# Interface variants of a minibinder against a DNA repair methyltransferase

## The starting interface

The starting design was a 68-residue minibinder modelled against methylated-DNA--[protein]-cysteine S-methyltransferase. All structures and binding effects described here were computed rather than measured.

Target sequence: MTDPTFSTHPTPVGEVLMVHTSEGLVALEVLHRPLDVAIAEISLALHAEPVHDERPATELTAWLDGYFDGGSDPCRLALDWRLTDGFTREALQAVGDIPYGETASYGEVAVMAGRPRAHRAVGTACRLSPFSIVVPVHRVVRADGSIGDYGGHPEIKQQLIDLERSRAGASV

Starting binder sequence: SAAATKATLRSMTREQTRAFNRFIQENDPKAGDDDAAADVDDKTAEGQAATKRLLEQFMADHPHAFQQ

Structure prediction before any mutation:
Amino acid sequence: MTDPTFSTHPTPVGEVLMVHTSEGLVALEVLHRPLDVAIAEISLALHAEPVHDERPATELTAWLDGYFDGGSDPCRLALDWRLTDGFTREALQAVGDIPYGETASYGEVAVMAGRPRAHRAVGTACRLSPFSIVVPVHRVVRADGSIGDYGGHPEIKQQLIDLERSRAGASV
Amino acid sequence: SAAATKATLRSMTREQTRAFNRFIQENDPKAGDDDAAADVDDKTAEGQAATKRLLEQFMADHPHAFQQ
Repeated sequence: MTDPTFSTHPTPVGEVLMVHTSEGLVALEVLHRPLDVAIAEISLALHAEPVHDERPATELTAWLDGYFDGGSDPCRLALDWRLTDGFTREALQAVGDIPYGETASYGEVAVMAGRPRAHRAVGTACRLSPFSIVVPVHRVVRADGSIGDYGGHPEIKQQLIDLERSRAGASV
Repeated sequence: SAAATKATLRSMTREQTRAFNRFIQENDPKAGDDDAAADVDDKTAEGQAATKRLLEQFMADHPHAFQQ
């Protein structure tokens, strides 16, 4: 693989766009906008237009299918973090440490990320994340346990939390 | 230092993290707990010092949490 690639895959929460580089997965987005708009935005961010190719996403699509069938294994595929920087990257990496079936508050993630007074910046990092599902921003909730937004689709966030909790009670 | 503080925070268990977050909510007059609350700017020397003082006070109040 010499250039960025993209492909799409249906899931129970919607069609996802997956973008890969030679370093790994660079974006995973549940599509709520036309594919060509999403590709145009990613092309500007990468300074390259991704070419359609399903082959780099083979392992990710298998992992996604297993996840939605109730699998609890973490995604061990390589992530290319180049679309993040600074505290956004640190916060999202801390989010990655929240175990399957659990949640953490924005304040807890701020502590985990090393800026314990920066919970608003954690919220911003979650909203800006280039990675749905594989970086589990859906596991970050308010301190009172209420869910926040999820890119205008909090029902998807609730679905993901509920899926994981039903399996955590059965499997773990 | 800011690096030492970050290393301590990174080594904390989930229980310690929850406890410290609660301690901040109770002991930092600028803390908020909802995602709309304004963050305290901890990039400044004053903000970093405030974070360090809160962590040191928390560790003094919870000595068994930081011994193995």

In binder helix 1, Lys6 formed a salt bridge with target Glu90, and Leu9 rested on target Gly114 and Pro116. Helix 2 paired Arg14 and Arg18 with target Glu102 and Glu108, respectively, while its Thr17, Phe20, Asn21 and Ile24 covered a patch comprising target Gly107, Glu108, Val111 and Pro116. In the following loop, Asp28 and Asp42 paired with target Arg117 and Arg115, respectively. Helix 3 placed Thr51 against target Pro116.

## The helical face and its flanking loop

In trial 1, p.Arg10Lys/p.Thr51Ile in the binder strengthened predicted binding. In helix 1, Arg10 had lacked a steady partner, whereas Lys10 lay against target Ala113. In helix 3, Ile51 kept the threonine's contact with target Pro116 and also reached target Arg117. A nonpolar side chain plausibly suited the proline ring, although neither change was tested alone. Both entered the parent sequence, the best design so far, against which each new variant was compared.

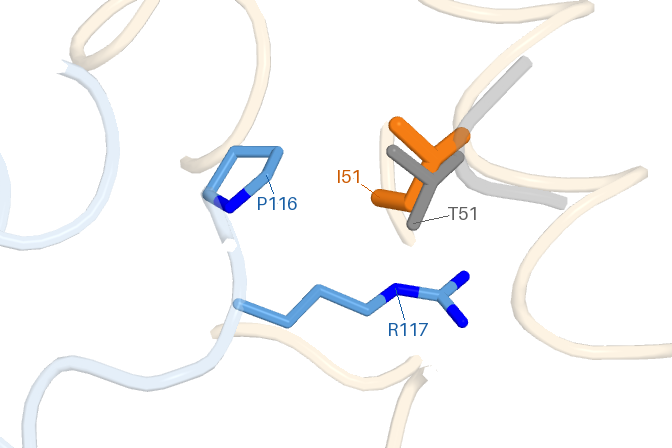
The p.Thr51Ile change, with the old side chain in gray, the new one in orange, and target Pro116 and Arg117 in blue. The close-ups each come from a single predicted structure, whose polar contacts are dashed; the text counts only contacts that most of the models share.

The result of p.Thr17Val/p.Ala36Asp in trial 2 was improved predicted binding. Val17 in helix 2 retained contact with target Glu108 and Val111 and added Met112, suggesting that a methyl group suited this partly nonpolar patch better than a hydroxyl. Loop residue 36 only grazed target Arg120 in either form, but nearby binder Asp39 gained a hydrogen bond to the backbone of target Ala121. Both changes were carried forward.

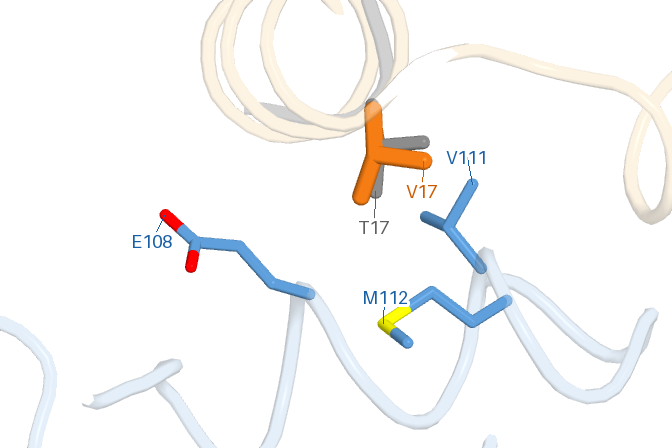
The p.Thr17Val change beside target Glu108, Val111 and Met112.

By the model's reckoning, the p.Leu9Asn/p.Arg18Tyr variant of trial 3 was a far weaker binder than the parent sequence. Polar Asn9 gave up the leucine's packing against target Gly114 and Pro116, while Tyr18 still lay on target Glu108. The lost nonpolar contact seemed the likelier cause, and neither change was kept.

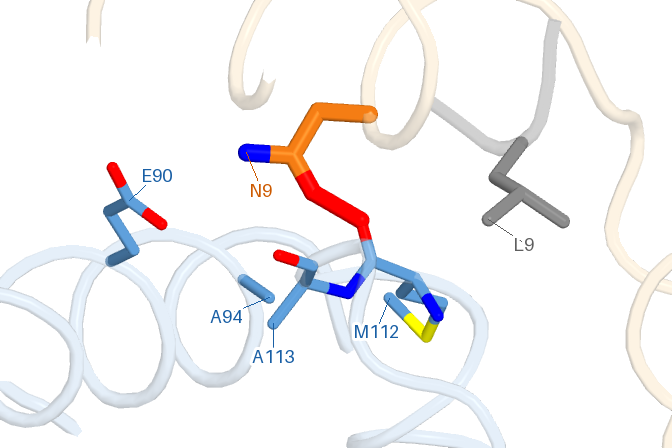
The p.Leu9Asn change, with the old binder overlaid on the new pose, near target Glu90, Ala94, Met112 and Ala113.

Applied in trial 4, p.Lys6Asn/p.Lys10Thr was predicted to be detrimental to binding. Asn6 lost the salt bridge to target Glu90, and Thr10 merely brushed target Met112, whereas Lys10 had rested on target Ala113 and Gly114. Short, neutral side chains apparently supplied too little reach or charge from helix 1. The parent sequence stood.

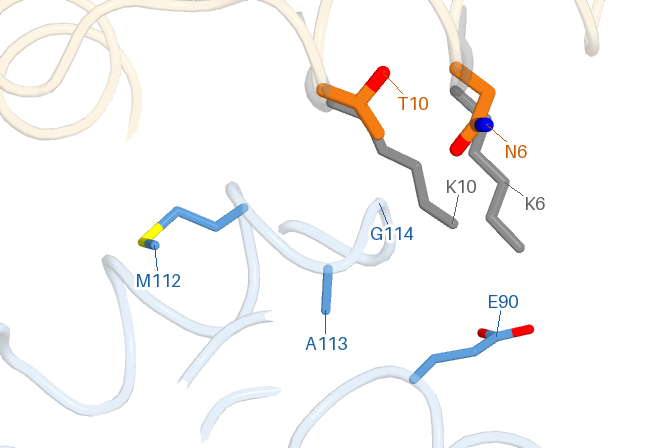
The p.Lys6Asn/p.Lys10Thr changes with target Glu90, Met112, Ala113 and Gly114.

Modelled binding under p.Asp42Gln/p.Gly47Gln, in trial 5, was impaired. Neutral Gln42 lost the aspartate's salt bridge to target Arg115, and the binder shifted on the target. Residue 47 in helix 3 stayed at the margin of target Arg117, so the missing charge offered the simpler explanation. The pair was discarded.

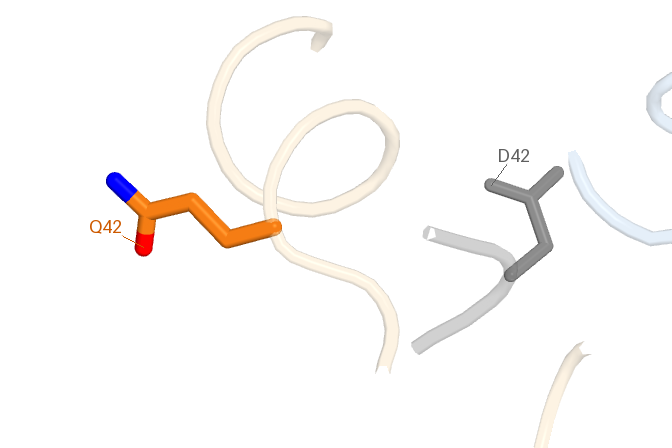
The p.Asp42Gln change, with the old binder overlaid on the new pose.

## Charged positions in the helices and loop

In trial 6, p.Lys10Glu/p.Arg14Pro greatly weakened predicted binding and was not retained. Lys10 had lain against target Ala113 and Gly114, and Arg14 had engaged target Glu102 and the Thr103 backbone. The variant could not be placed reliably, leaving its contacts unknown. Charge reversal near an acidic surface and a proline within helix 2 were both plausible liabilities.

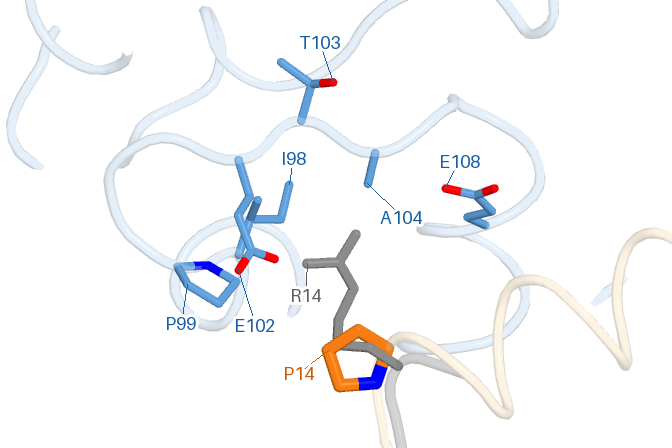
The p.Arg14Pro change near target Pro99, Glu102, Thr103 and Glu108.

For p.Ile24Leu/p.Asp39Arg in trial 7, the result was essentially unaffected predicted binding. Leu24 sat more loosely on target Pro116 than isoleucine had, and Arg39 lost the aspartate's contacts with target Ala118, Arg120 and Ala121. The contacts did not explain this tolerance. The parent sequence was retained.

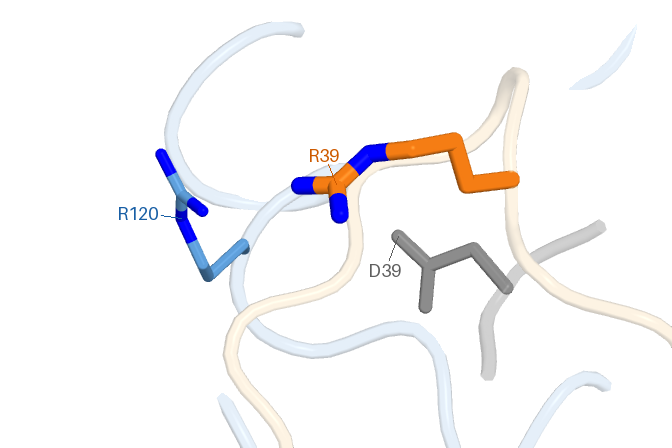
The p.Asp39Arg change near target Arg120, with the old binder overlaid on the new pose.

The model rated the p.Arg14Asn variant of trial 8 a weaker binder than the parent sequence. Asn14 only skimmed target Pro99 and Glu102, losing both the salt bridge to the latter and the hydrogen bond to the target Thr103 backbone. This single change isolated the contribution of Arg14, probably owed to its length and positive charge, and the arginine stayed.

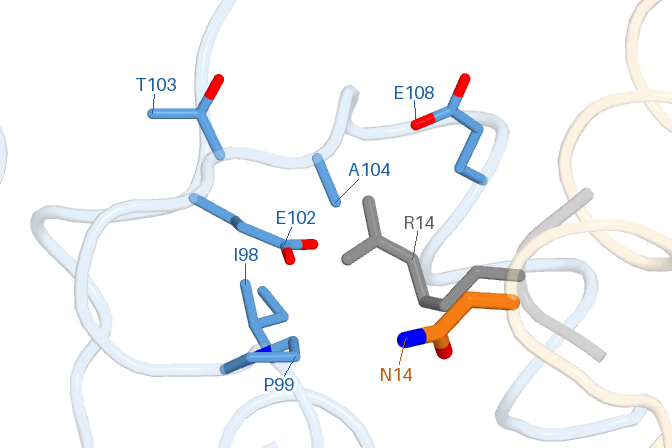
The p.Arg14Asn change near target Pro99, Glu102 and Thr103.

Introduced in trial 9, p.Lys10Asn/p.Lys30Phe was predicted to be highly detrimental. Asn10 kept only glancing contact with target Met112, Ala113 and Gly114, and Phe30 in the loop lay less closely against target Arg117 than the lysine had. Either loosening could have contributed, and both lysines remained in the parent sequence.

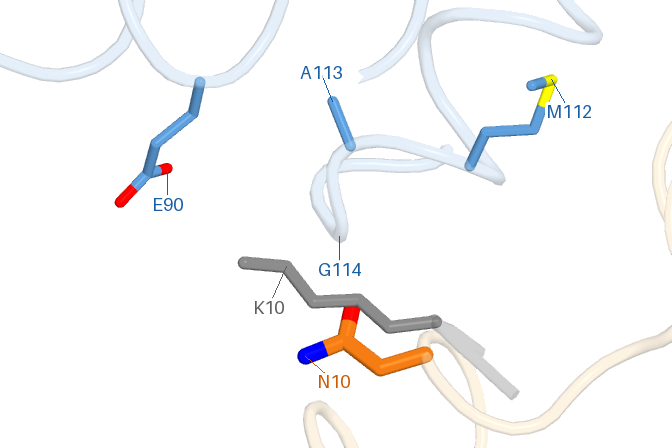
The p.Lys10Asn change with target Glu90, Met112, Ala113 and Gly114.

Computed binding under p.Arg14Pro/p.Asp36Ser, in trial 10, was impaired, and the pair was dropped. Pro14 made none of the arginine's interactions with target Glu102 and Thr103, while residue 36 still only grazed target Arg120. The penalty was smaller than in trial 6, suggesting that Glu10 had added to that loss, although the serine complicated the comparison.

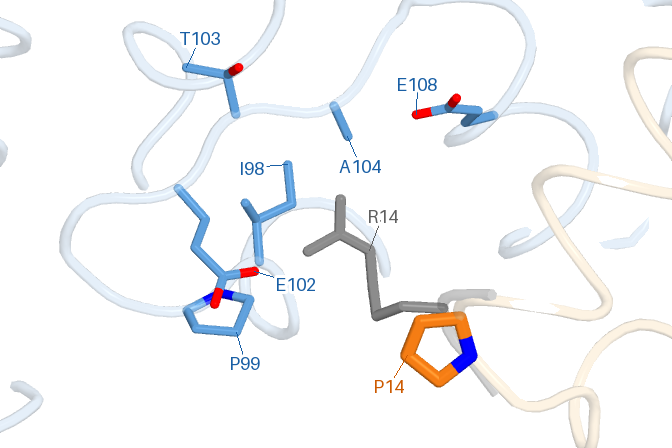
The p.Arg14Pro change beside target Ile98, Glu102, Thr103 and Ala104.

In trial 11, p.Leu9Asp/p.Asp39Ser sharply weakened predicted binding and was rejected. Asp9 left target Gly114 and Pro116, and Ser39 surrendered the contacts with target Ala118, Arg120 and Ala121. Because binder Asp39 had been replaced without net cost in trial 7, exchanging a packed leucine for a charged residue was the more probable cause.

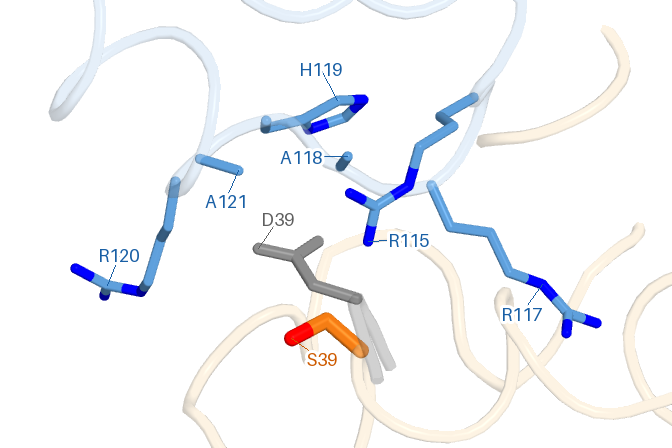
The p.Asp39Ser change alongside target Arg115 through Ala121.

## The long loop and neighboring helices

The outcome of p.Lys43Asp/p.Ala50Tyr in trial 12 was about the same predicted binding. Asp43 formed a salt bridge with target Arg115 that the lysine had lacked, and Tyr50 in helix 3 settled against target Arg117, which alanine had scarcely reached. Binder Asp42, however, switched its salt bridge from target Arg115 to Arg117. The rearranged contacts brought no net advantage, and the parent sequence stood.

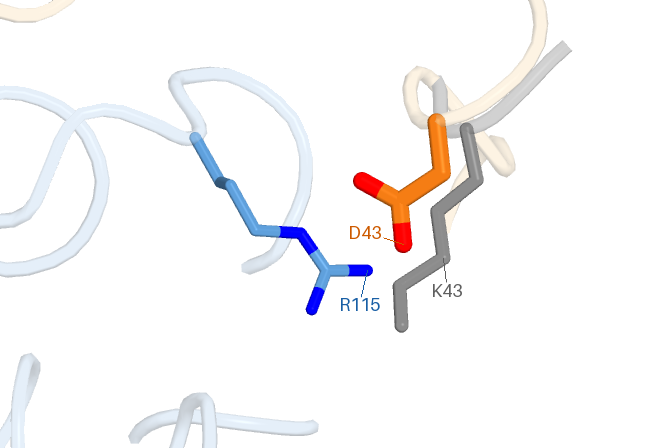
The p.Lys43Asp change with target Arg115.

By the model's estimate, the p.Asp34Gly/p.Ile51Val variant of trial 13 was a stronger binder than the parent sequence. Val51 held target Pro116 but released Arg117, and Gly34 lightly touched target His119, where the aspartate had had no steady partner. Nearby, binder Asp35 gained a hydrogen bond to the target Ala143 backbone, and binder Asp36 a salt bridge with target Arg142. Glycine's flexibility may have let these acidic neighbors settle into place. Both changes were adopted.

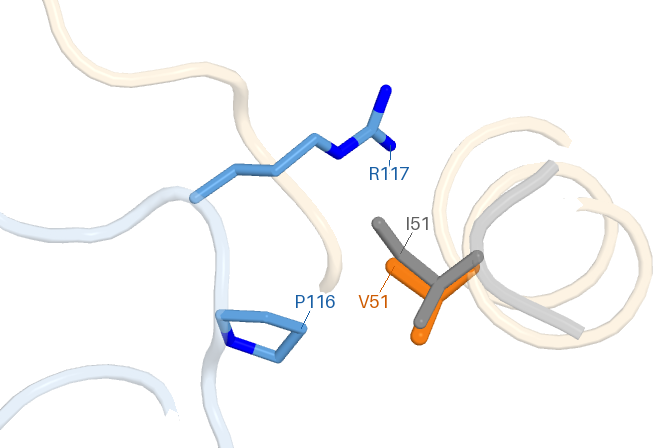
The p.Ile51Val change beside target Pro116 and Arg117.

Applied in trial 14, p.Leu9Phe/p.Asp39Ser was predicted to be strongly detrimental and was set aside. Phe9 kept the leucine's contacts and added target Val111, but Ser39 lost the hydrogen bonds to the target backbone from His119 to Ala121, and binder Asp35 left target Arg142 and Ala143. The bulkier ring may have disturbed the fit, or Asp39 may have mattered more in the remodelled loop.

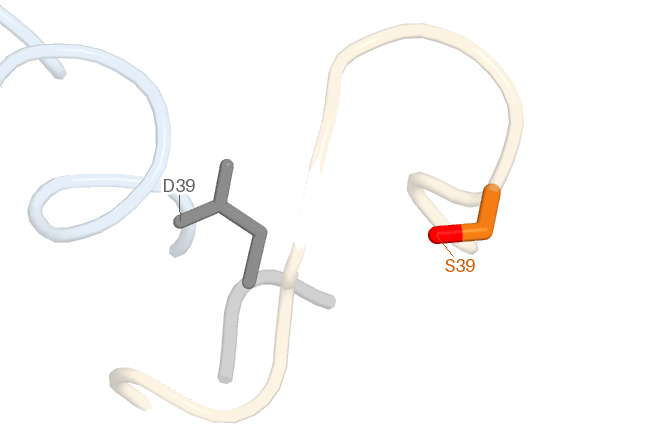
The p.Asp39Ser change, with the old binder overlaid on the new pose.

Predicted binding under p.Asn21Leu/p.Val40Asp, in trial 15, was impaired. Leu21 added target Val111 to the asparagine's contacts with target Gly107 and Glu108. Asp40 lost the valine's packing and backbone hydrogen bond with target Arg117, and binder Asp35 again disengaged. An extra negative charge thus did not guarantee a salt bridge on this basic surface. Neither change was kept.

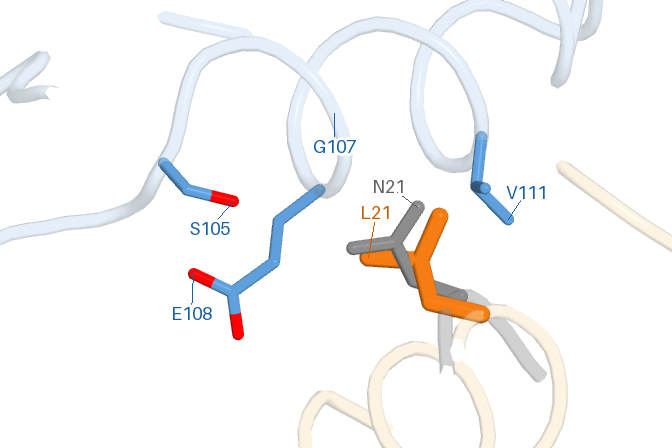
The p.Asn21Leu change with target Ser105, Gly107, Glu108 and Val111.

## The periphery and the main contact surface

In trial 16, p.Ala65Leu in the binder strengthened predicted binding and joined the parent sequence. Neither alanine nor leucine at this position near the C-terminus had a steady partner on the target, so the contacts did not account for the gain.

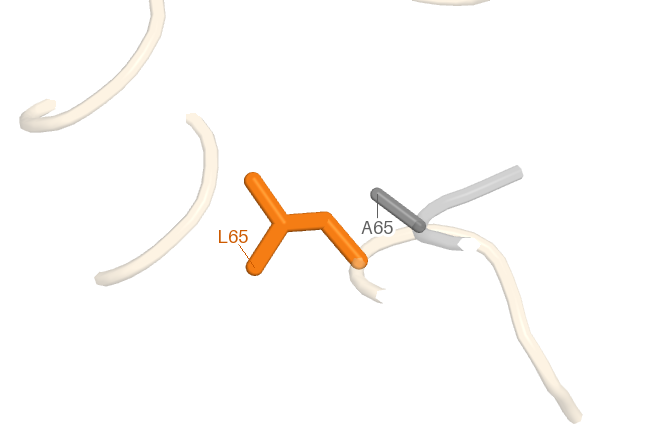
The p.Ala65Leu change, with no target residue near enough to be drawn.

The result of p.Arg14Val/p.Asp35Gly in trial 17 was much poorer predicted binding. Val14 lost the links to target Glu102 and Thr103, Gly35 lost those to target Arg142 and Ala143, and binder Asp36 no longer paired with target Arg142. Removing polar anchors at separate sites probably explained the size of the loss. The parent sequence was unchanged.

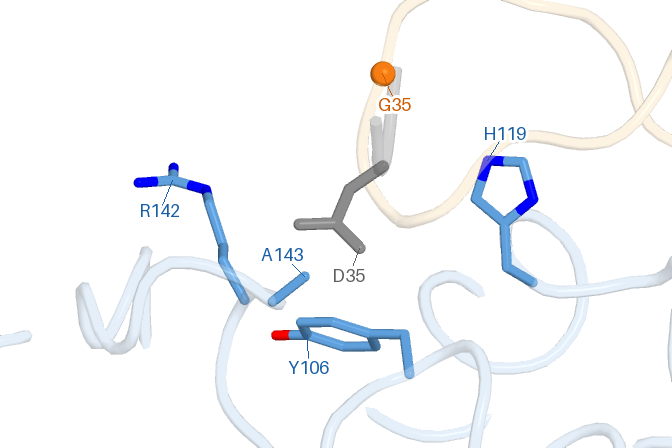
The p.Asp35Gly change near target Tyr106, His119, Arg142 and Ala143.

The model judged the p.Lys10Trp/p.Ala37Trp variant of trial 18 a far weaker binder than the parent sequence. Trp10 still touched target Ala113 but lacked the salt bridge that Lys10 by then made with target Glu90. Trp37 lay against target Arg117 and His119, yet backbone hydrogen bonds from binder Asp36, Val40 and Gly47 to the target disappeared, perhaps because the large ring displaced the loop. Both changes were dropped.

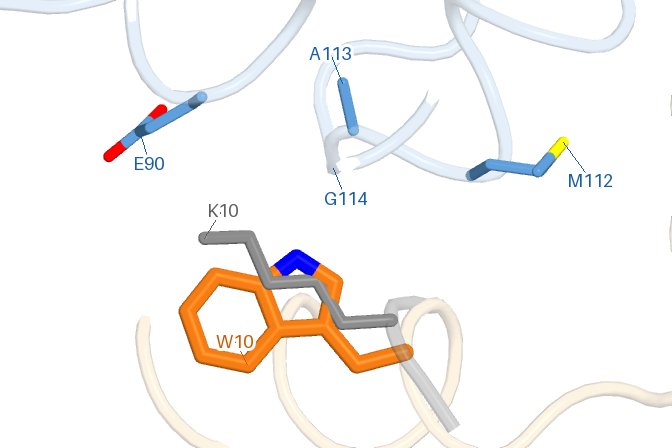
The p.Lys10Trp change with target Glu90, Met112, Ala113 and Gly114.

Introduced in trial 19, p.Asn21Leu/p.Ile24Phe was predicted to be detrimental and was not retained. Leu21 again reached target Val111, and Phe24 kept the isoleucine's contacts with target Pro116 and Arg117, but binder Asp35 left target Arg142 and Ala143. Both Leu21 variants shared that loss, hinting at an indirect effect on the loop, although Leu21 was never tested alone.

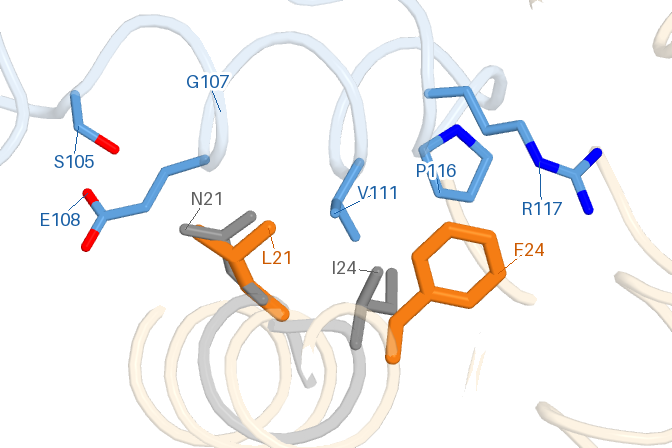
The p.Asn21Leu/p.Ile24Phe changes with target Gly107, Glu108, Val111, Pro116 and Arg117.

## The whole interface

The best design overall came from trial 16 and carried p.Arg10Lys/p.Thr17Val/p.Asp34Gly/p.Ala36Asp/p.Thr51Val/p.Ala65Leu relative to the start. It was predicted to bind far better than the starting design, and its interface was modelled with confidence.

Final binder sequence: SAAATKATLKSMTREQVRAFNRFIQENDPKAGDGDDAADVDDKTAEGQAAVKRLLEQFMADHPHLFQQ

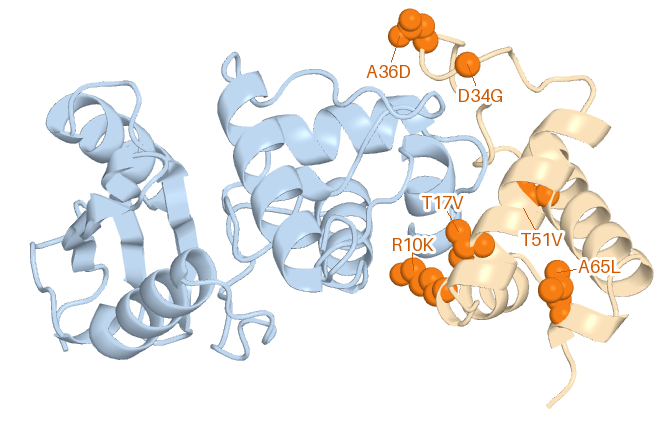
The final complex, with the target in pale blue, the binder in pale orange, and side chains that differ from the start as orange spheres.

The predictions favored a nonpolar center flanked by complementary charges. Binder Leu9, Val17, Phe20, Ile24 and Val51 covered the patch around target Val111 and Pro116. On the target's acidic side, long, positively charged side chains were preferred: binder Lys6 and Lys10 for target Glu90, and binder Arg14, supported by a single-change trial, for target Glu102. On its basic side, binder Asp28, Asp36 and Asp42 met target Arg117, Arg142 and Arg115, respectively. A loop containing Gly34 also brought binder Asp35, Asp39 and Val40 into hydrogen bonds with the target backbone. Leucine was favored at binder position 65 for no evident interfacial reason.

The predictions disfavored variants that replaced binder Leu9, removed the positive charges at positions 6, 10 or 14, neutralized Asp42, or introduced Leu21, Trp37 or Asp40. Most of this evidence came from paired changes, so individual contributions remained uncertain. Larger side chains that added local contacts were predicted to bring no net benefit when the loop lost hydrogen bonds to the target.